User: The target is a rhodanese domain-containing protein from Chytriomycetaceae.

Target sequence: MWSSQSAPTLEPEELADWMRDPSKKPNVDYLVVDVRDEDFIGGHISKALNVPSKDFHKDPSSFAAQLAAPKKVVFHCALSQVRGPKAANAYLRDVVAATGSNQQVYVLQGGFTSWQLRYGKDASLTENYDEELWKHNY

Starting nanobody, numbered sequentially along the chain: QVQLQESGGGLVQPGGSLRLSCAASGTIYGLLFMGWYRQAPGKERELVASIFLETYKKYAESVEGRFTISRDNVKNTLYLQMNSLKPEDTAMYYCRDEETESWGQGTQVTVSS

Structure prediction before any mutation:
């Protein structure tokens, strides 16, 4: 069934466990792809790659080489309700299925909004965190 | 599923003002990331203003200083205050929930002498 897949969700705690595991290396074992657009502010998951969703959907396959190395690719947006799943599923369809890759593709449950509530202040897990932005709005 | 309904459009003379409203329903997370877009006949739909959370706002260069985006999370309503209107602002105006990529049906703004 090469055309009907959807990426499963990944809990924030599980991603944090990967990031804290010294045997797992970013961009080898996992890569976080943050598809936020103008809302890519207030911090991001450590070592995440920002690929704005509007750029990604112009040609998802053009990102294949850039995203090919890690065993696991985790997509997310602010809430992971639409933009994150859409990007993950496009990658599954246009890259993983099209090339026969064995990469595992996930959507981070709750997006950066959920992540920052739990891990925003942890500098090993979150870069450039703006607590004031989130404290008054979320 | 988010549903969006715009209102407040109409006919106005150059230099006038209008306030557009976009009532939202069906949202679990509120109006986290919202935008106003416009489309004149024969042109592509373009972003006019966006708001993320309550305070992070962006504007198209052509409307900066004249238009103000805001929202009321209690009423689940997005606003666009449009001042110093010009004939070039004539368009159908749409609100969009940028997170869910949902569109409203639009409200017509016509700026004409």
């Amino acid at each position: 069934m090469w055309s009907s897949q959807s990426a499963p969700t990944l809990e924030p705690e599980e991603l944090a466990d990967w990031m804290r595991d010294p045997s797992k290396k970013p961009n080898v074992d996992y890569l976080v792809v943050d598809v936020r657009d103008e809302d890519f502010i207030g911090g991001h998951i450590s070592k995440a790659l920002n690929v704005p969703s509007k750029d990604f959907h112009k040609d998802p396959s053009s990102f294949a080489a850039q995203l090919a190395a890690p065993k696991k690719v985790v997509f997310h947006c602010a809430l992971s309700q639409v933009r994150g799943p859409k990007a993950a599923n496009a990658y599954l369809r246009d890259v993983v299925a099209a090339t026969g890759s064995n990469q595992q593709v996930y959507v981070l449950q709750g997006g950066f909004t959920s992540w920052q509530l739990r891990y925003g202040k942890d500098a090993s897990l979150t870069e450039n965190y703006d607590e004031e932005l989130w404290k008054h709005n979320y | 599923q988010v549903q969006l309904q715009e209102s407040g459009g109409g006919l106005v003379q150059p230099g006038g003002s209008l306030r557009l409203s976009c009532a939202a329903s069906g949202t679990i997370y509120g109006l986290l990331f919202m935008g106003w877009y416009r489309q004149a006949p024969g042109k592509e739909r373009e972003l006019v203003a966006s708001i993320f959370l309550e305070t992070y706002k962006k504007y198209a260069e052509s409307v900066e200083g004249r238009f103000t985006i805001s929202r009321d999370n209690v009423k689940n309503t997005l606003y666009l205050q449009m001042n110093s209107l010009k004939p070039e602002d004539t368009a159908m105006y749409y609100c969009r929930d940028e997170e869910t990529e949902s569109w409203g049906q639009g409200t017509q703004v016509t700026v004409s002498s």

Model: Every structure and effect described here is computed by prediction, not measured.

User: What is the verdict on Y29P with F33D?

Model: Strongly detrimental, by prediction. In the binder's CDR1, Tyr29 packs on target Leu79 and Gln81, and Phe33 on target Glu38, Asp39 and Arg83. The variant has no reliable pose. Aspartate may be repelled by those acids, or proline may distort the loop. The starting design remains the template.

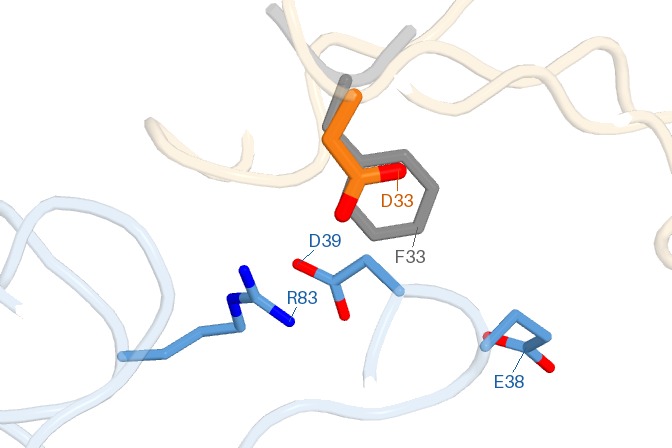
F33D beside target Glu38, Asp39 and Arg83, with the old side chain gray, the new one orange and target residues blue. Here and below, any dashes link polar atoms that lie close in one sampled model; the text counts only contacts that most of the models share.

User: Does F52L with E54D leave binding unchanged?

Model: No, predicted binding goes down. In CDR2, Phe52 rests against target Asp39, Ile41 and Trp134, while Glu54 contacts target Asn137, hydrogen-bonding through its own backbone. Both replacements are smaller and may cover less surface, but with no dependable pose the cause is uncertain. Neither is kept.

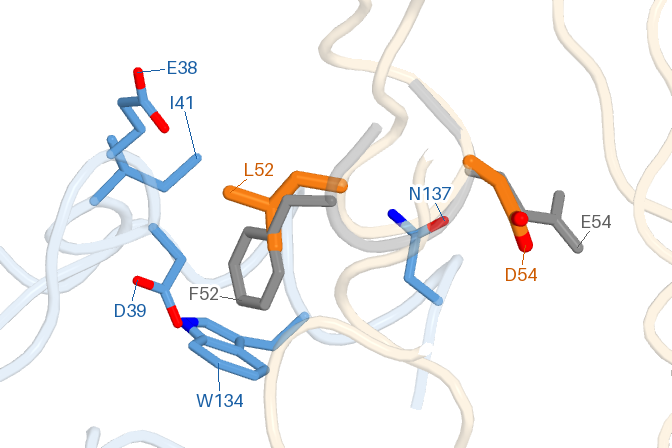
F52L and E54D near target Asp39, Ile41, Trp134 and Asn137.

User: How would you rate Y29G with F33L?

Model: Most likely neutral, as modelled, so the template stands. Gly29 gives up the tyrosine's contacts, while Leu33 still packs on target Glu38 and Asp39 but not Arg83. Elsewhere, binder Glu98 gains a salt bridge with target Lys54, which may help offset the losses.

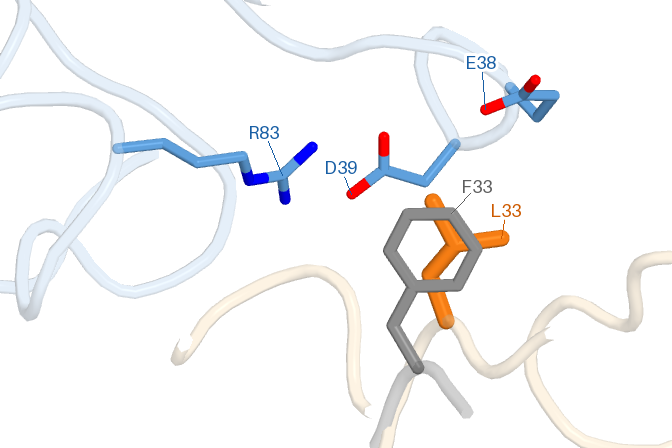
F33L with target Glu38, Asp39 and Arg83.

User: Does Y29Q weaken or strengthen the grip?

Model: Neither: the predicted grip is essentially unchanged. Gln29 keeps the contact with target Leu79 and loses the one with Gln81, suggesting that the ring is dispensable here. The template retains Tyr29.

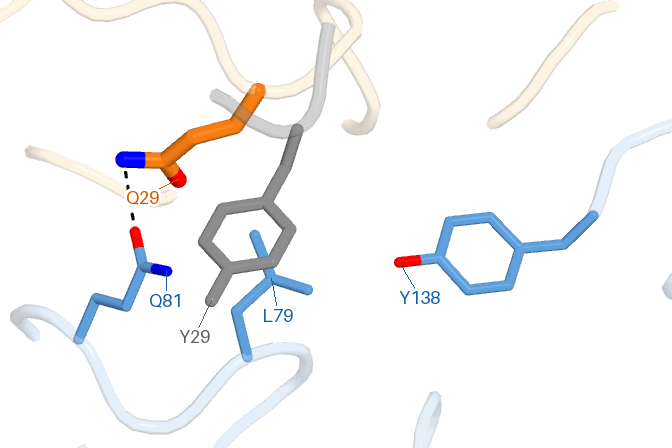
Y29Q near target Leu79, Gln81 and Tyr138.

User: Your verdict on E98P?

Model: Beneficial, according to the prediction. Glu98 in CDR3 only grazes target Arg83, whereas Pro98 packs on target Asp39 and hydrogen-bonds to Arg83 through its backbone. Binder Tyr37, in the framework, also gains a hydrogen bond to target Glu38. Proline probably stiffens the loop in a useful shape while removing a negative charge near the target's acids. This becomes the template.

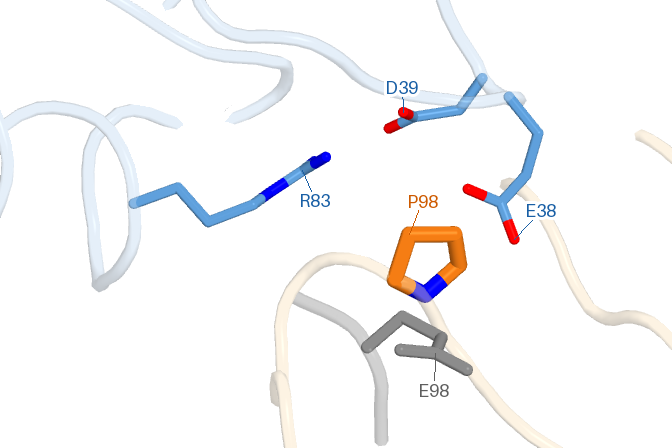
E98P with target Glu38, Asp39 and Arg83.

User: Is binding unchanged by E99Y?

Model: No, it is predicted to fall sharply. Binder Glu99 forms a salt bridge with target Arg83 and a hydrogen bond to the backbone of target Gln81, despite lying near the like-charged Asp39. Tyrosine is bulkier and cannot supply that charge, which may explain why no convincing pose emerges. Glu99 stays.

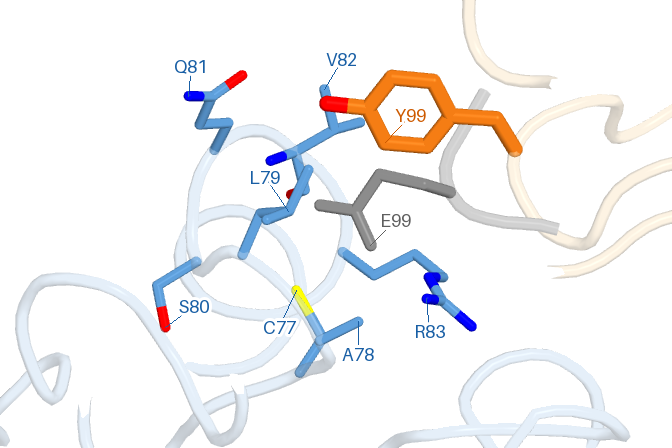
E99Y beside the target stretch from Cys77 to Arg83.

User: Rate G30H together with F52I.

Model: Most likely very harmful, with no trustworthy pose predicted. Binder Gly30 just brushes target Leu79, and Phe52 now lies against target Ile41, Leu133 and Trp134. Histidine might crowd CDR1, or branched isoleucine might fit that hydrophobic patch less well than a flat ring. The pair is dropped.

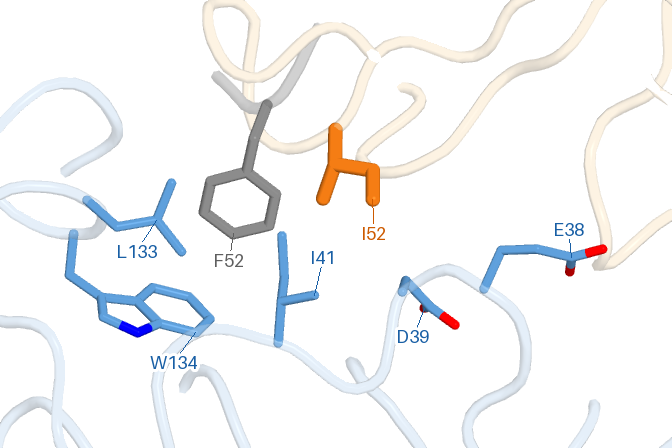
F52I near target Ile41, Leu133 and Trp134.

User: Does P98K tighten or loosen the hold?

Model: It loosens the predicted hold greatly. Lys98 gains a salt bridge with target Glu38, but the proline's packing on target Asp39 and backbone bond to Arg83 disappear, as does binder Tyr37's bond to Glu38. A complementary charge apparently cannot replace the geometry that proline provides, so Pro98 remains.

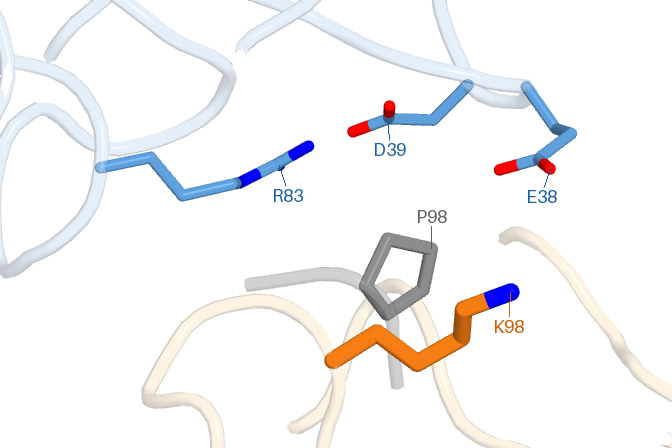
P98K with target Glu38, Asp39 and Arg83.

User: And the verdict on L53G?

Model: Predicted to be beneficial. Leu53 in CDR2 packs on target Asn137 and Tyr138, while glycine hardly reaches Asn137. Neighbouring binder Phe52 now packs on Asn137, and binder Glu101 picks up target Val82. Removing the side chain may let the loop settle more comfortably, though the contacts alone do not establish why. Gly53 joins the template.

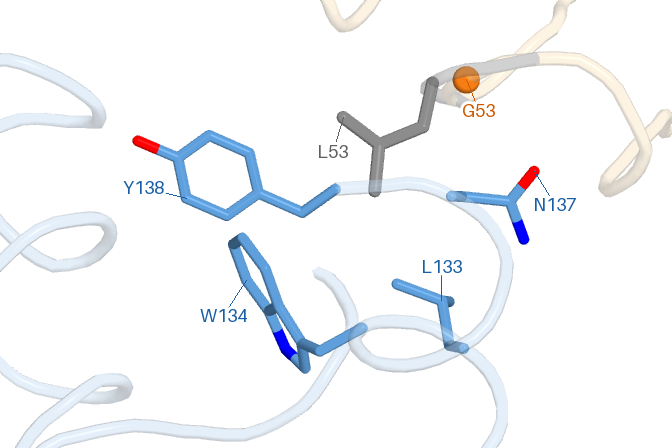
L53G near target Leu133, Trp134, Asn137 and Tyr138.

User: Do F33Y and Y56W together leave binding as it is?

Model: No, predicted binding goes up. Tyr33 keeps the phenylalanine's packing on target Glu38, Asp39 and Ile41 and adds a hydrogen bond to the Glu38 backbone. Trp56 in CDR2 covers target Ile41 and Leu133, as the tyrosine did, with a larger ring. Binder Arg96 also gains a salt bridge with Glu38. Either substitution could be responsible, and both enter the template.

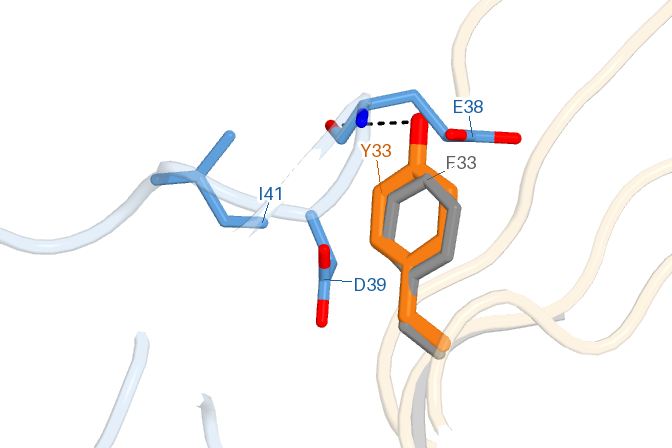
F33Y with target Glu38, Asp39 and Ile41.

User: How does P98E rate?

Model: Very harmful, most likely, in the model. Restoring glutamate loses the packing on target Glu38 and Asp39 and the backbone bond to Arg83, leaving only a glancing touch. With both lysine and glutamate faring badly, proline's shape seems to be what matters, and it is retained.

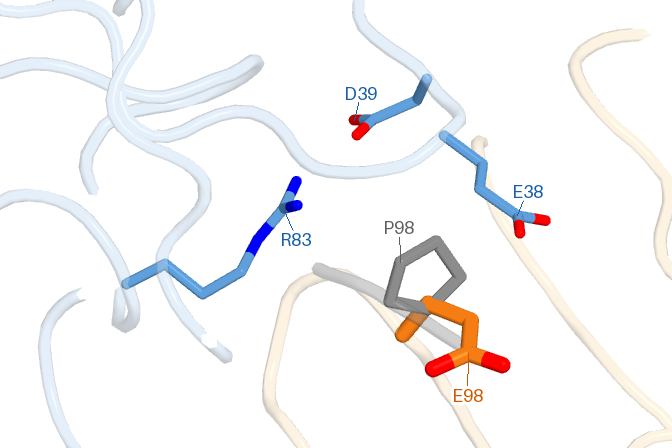
P98E beside target Glu38, Asp39 and Arg83.

User: Is the grip weaker or stronger with Y33R?

Model: Far weaker, by prediction, and no credible pose is found. Arginine might seem suited to target Glu38 and Asp39, but Tyr33 packs against them and Ile41 while bonding to the Glu38 backbone. A flexible, charged chain probably cannot reproduce that fit. The template keeps Tyr33.

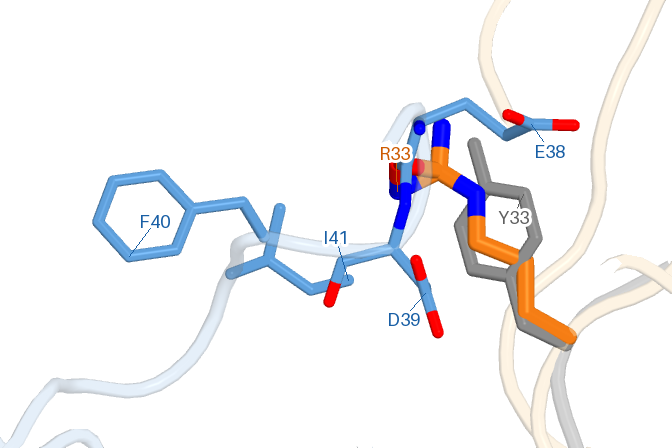
Y33R near target Glu38, Asp39, Phe40 and Ile41.

User: What is the verdict on F52L with E101G?

Model: Strongly detrimental, as computed. Leu52 still touches target Ile41, Leu133 and Asn137 but loses Trp134. In CDR3, Glu101 hydrogen-bonds to target Ser53, packs on Arg83 and forms a salt bridge with Lys86, and glycine keeps none of this. Both losses could matter, and neither substitution is carried forward.

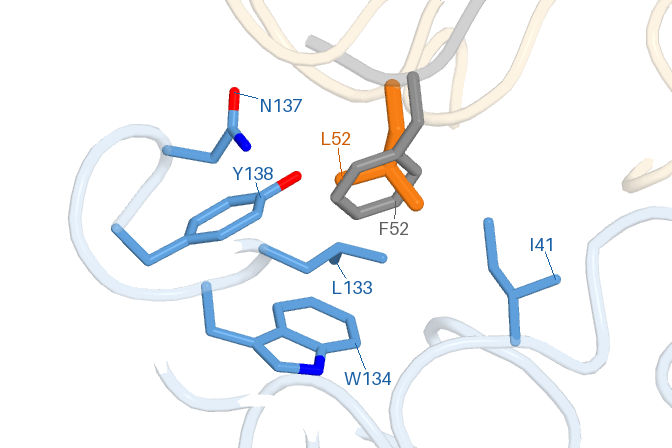
F52L with target Ile41, Leu133, Trp134 and Asn137.

User: Does binding stay the same with L32I and Y33N?

Model: No, the prediction drops steeply. Binder Ile32 packs on target Tyr138 just as leucine does. Asn33 keeps target Asp39 and gains a hydrogen bond to Tyr138, but lets go of Glu38 and Ile41. That makes the missing ring the likelier cause, although this round does not isolate it. The template is unchanged.

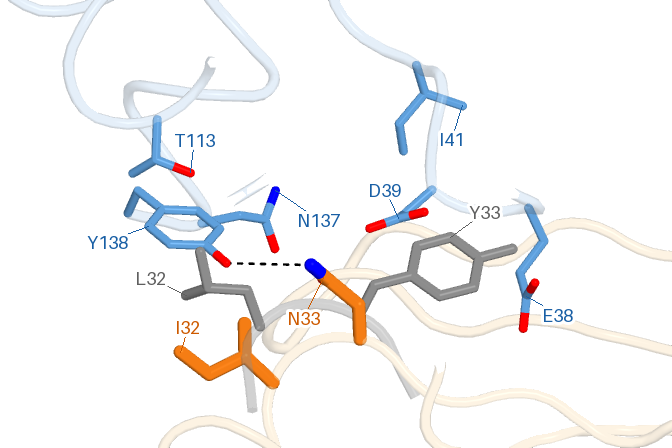
L32I and Y33N near target Glu38, Asp39, Ile41 and Tyr138.

User: How would you rate Y33E with E101P?

Model: Most likely very harmful, with no well-defined pose predicted. Glu33 would put a negative charge where tyrosine meets target Glu38 and Asp39. Pro101 cannot form the salt bridge with target Lys86 and may also bend CDR3. Either could be enough, and both are discarded.

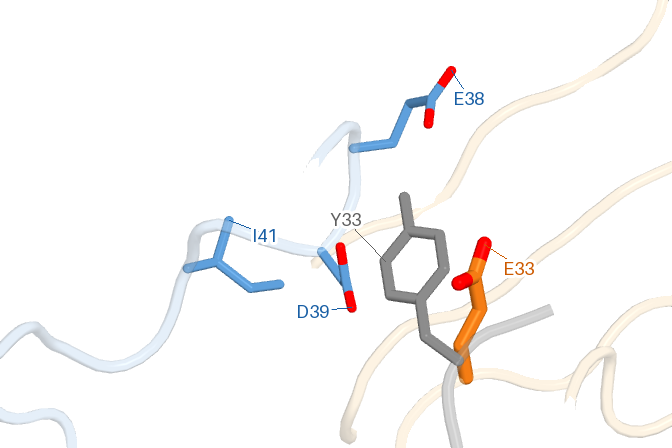
Y33E beside target Glu38, Asp39 and Ile41.

User: Does E99L strengthen or weaken the hold?

Model: It weakens the predicted hold considerably. In this template, Glu99 packs on target Leu79 and pairs with Arg83. Leucine packs on target Ala78 and Leu79 but forfeits the salt bridge. The pose shifts, and binder Tyr33 loses its bond to the target Glu38 backbone. Hydrophobic contact seems a poor exchange for the charge, so Glu99 is kept.

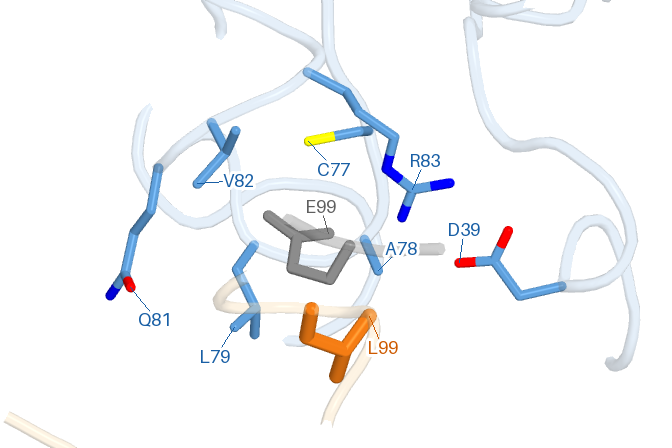
E99L near target Ala78, Leu79 and Arg83.

User: The verdict on R96K?

Model: Predicted to be strongly detrimental, even though the charge is preserved. Arg96 in CDR3 forms a salt bridge with target Glu38, while lysine makes no lasting contact. Binder Tyr33, Tyr37 and Pro98 also lose their bonds or packing to Glu38. Arginine's longer reach and broad guanidinium group may organize this whole cluster. Arg96 stays.

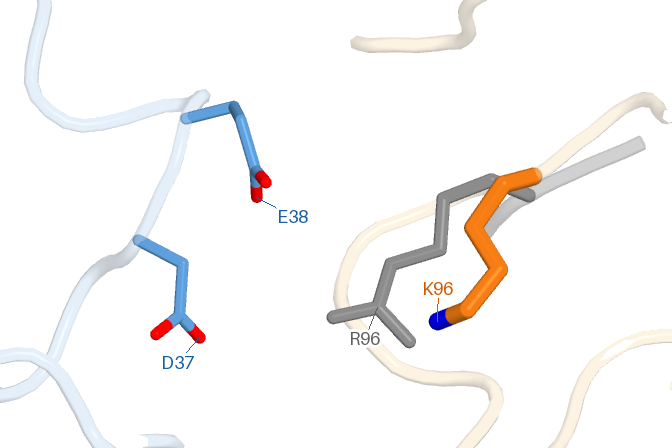
R96K with target Asp37 and Glu38.

User: Does E99V leave binding unchanged?

Model: No, predicted binding falls a long way. Val99 still packs on target Leu79 and removes the like-charge pairing with Asp39, but it loses the salt bridge with Arg83. Tyrosine, leucine and valine all fare badly despite their different sizes, which points to the carboxylate as the important feature. The template stands.

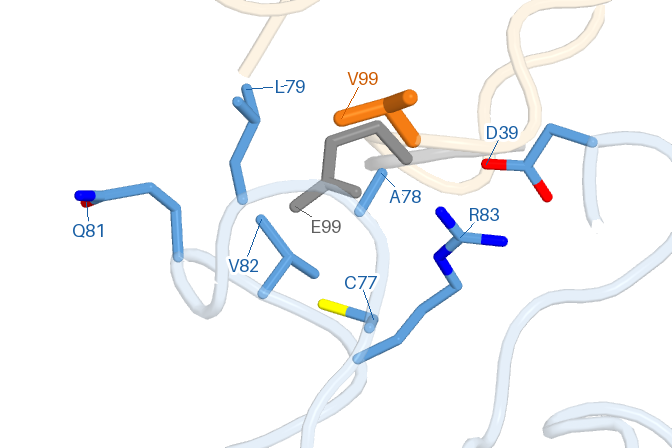
E99V near target Asp39, Leu79 and Arg83.

User: Which design is best overall?

Model: The one carrying F33Y, L53G, Y56W and E98P. It has a confidently modelled interface and is predicted to bind far better than the starting nanobody.

Its sequence: QVQLQESGGGLVQPGGSLRLSCAASGTIYGLLYMGWYRQAPGKERELVASIFGETWKKYAESVEGRFTISRDNVKNTLYLQMNSLKPEDTAMYYCRDPETESWGQGTQVTVSS

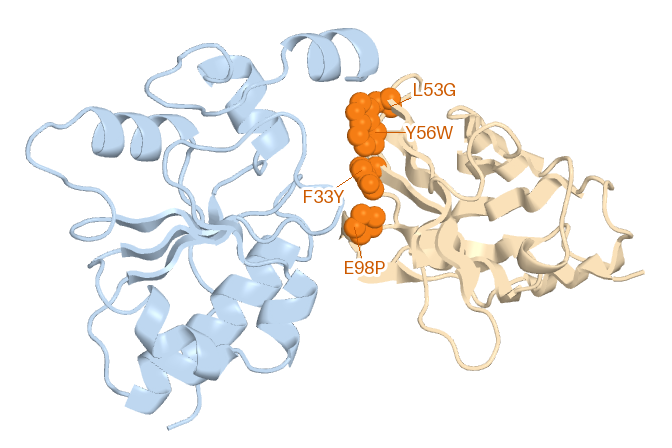
The whole final complex, with the target pale blue, the binder pale orange and side chains that differ from the start as orange spheres.

User: What does this target want from a binder?

Model: The predictions favor a closely fitted cluster around target Glu38 and Asp39. Binder Arg96 supplies a salt bridge, Tyr37 a hydrogen bond, Tyr33 packing and a bond to the target backbone, and Pro98 packing and probably rigidity. Leucine at 33 is tolerated in an early pairing, but every variant with a charged or small polar residue there fares badly.

On the target's basic side, they favor acids: binder Glu99 against target Arg83, and Glu101 against target Lys86. The evidence is firmer for Glu99, since Glu101 is only replaced alongside other substitutions.

Over the hydrophobic patch of target Ile41, Leu133 and Trp134, they favor aromatic rings at binder positions 52 and 56, though neither position is tested alone. Glycine is preferred to leucine at 53, next to where binder Glu54 and Thr55 hydrogen-bond to target Asn137. Position 29 appears more forgiving, at least in the starting design.

The predictions argue against trading Glu99 for a hydrophobic or aromatic residue, Pro98 for a charged one, or Arg96 for lysine. Matching charge alone seems insufficient near the target's acids, where the side chain also needs the shape and reach to fit.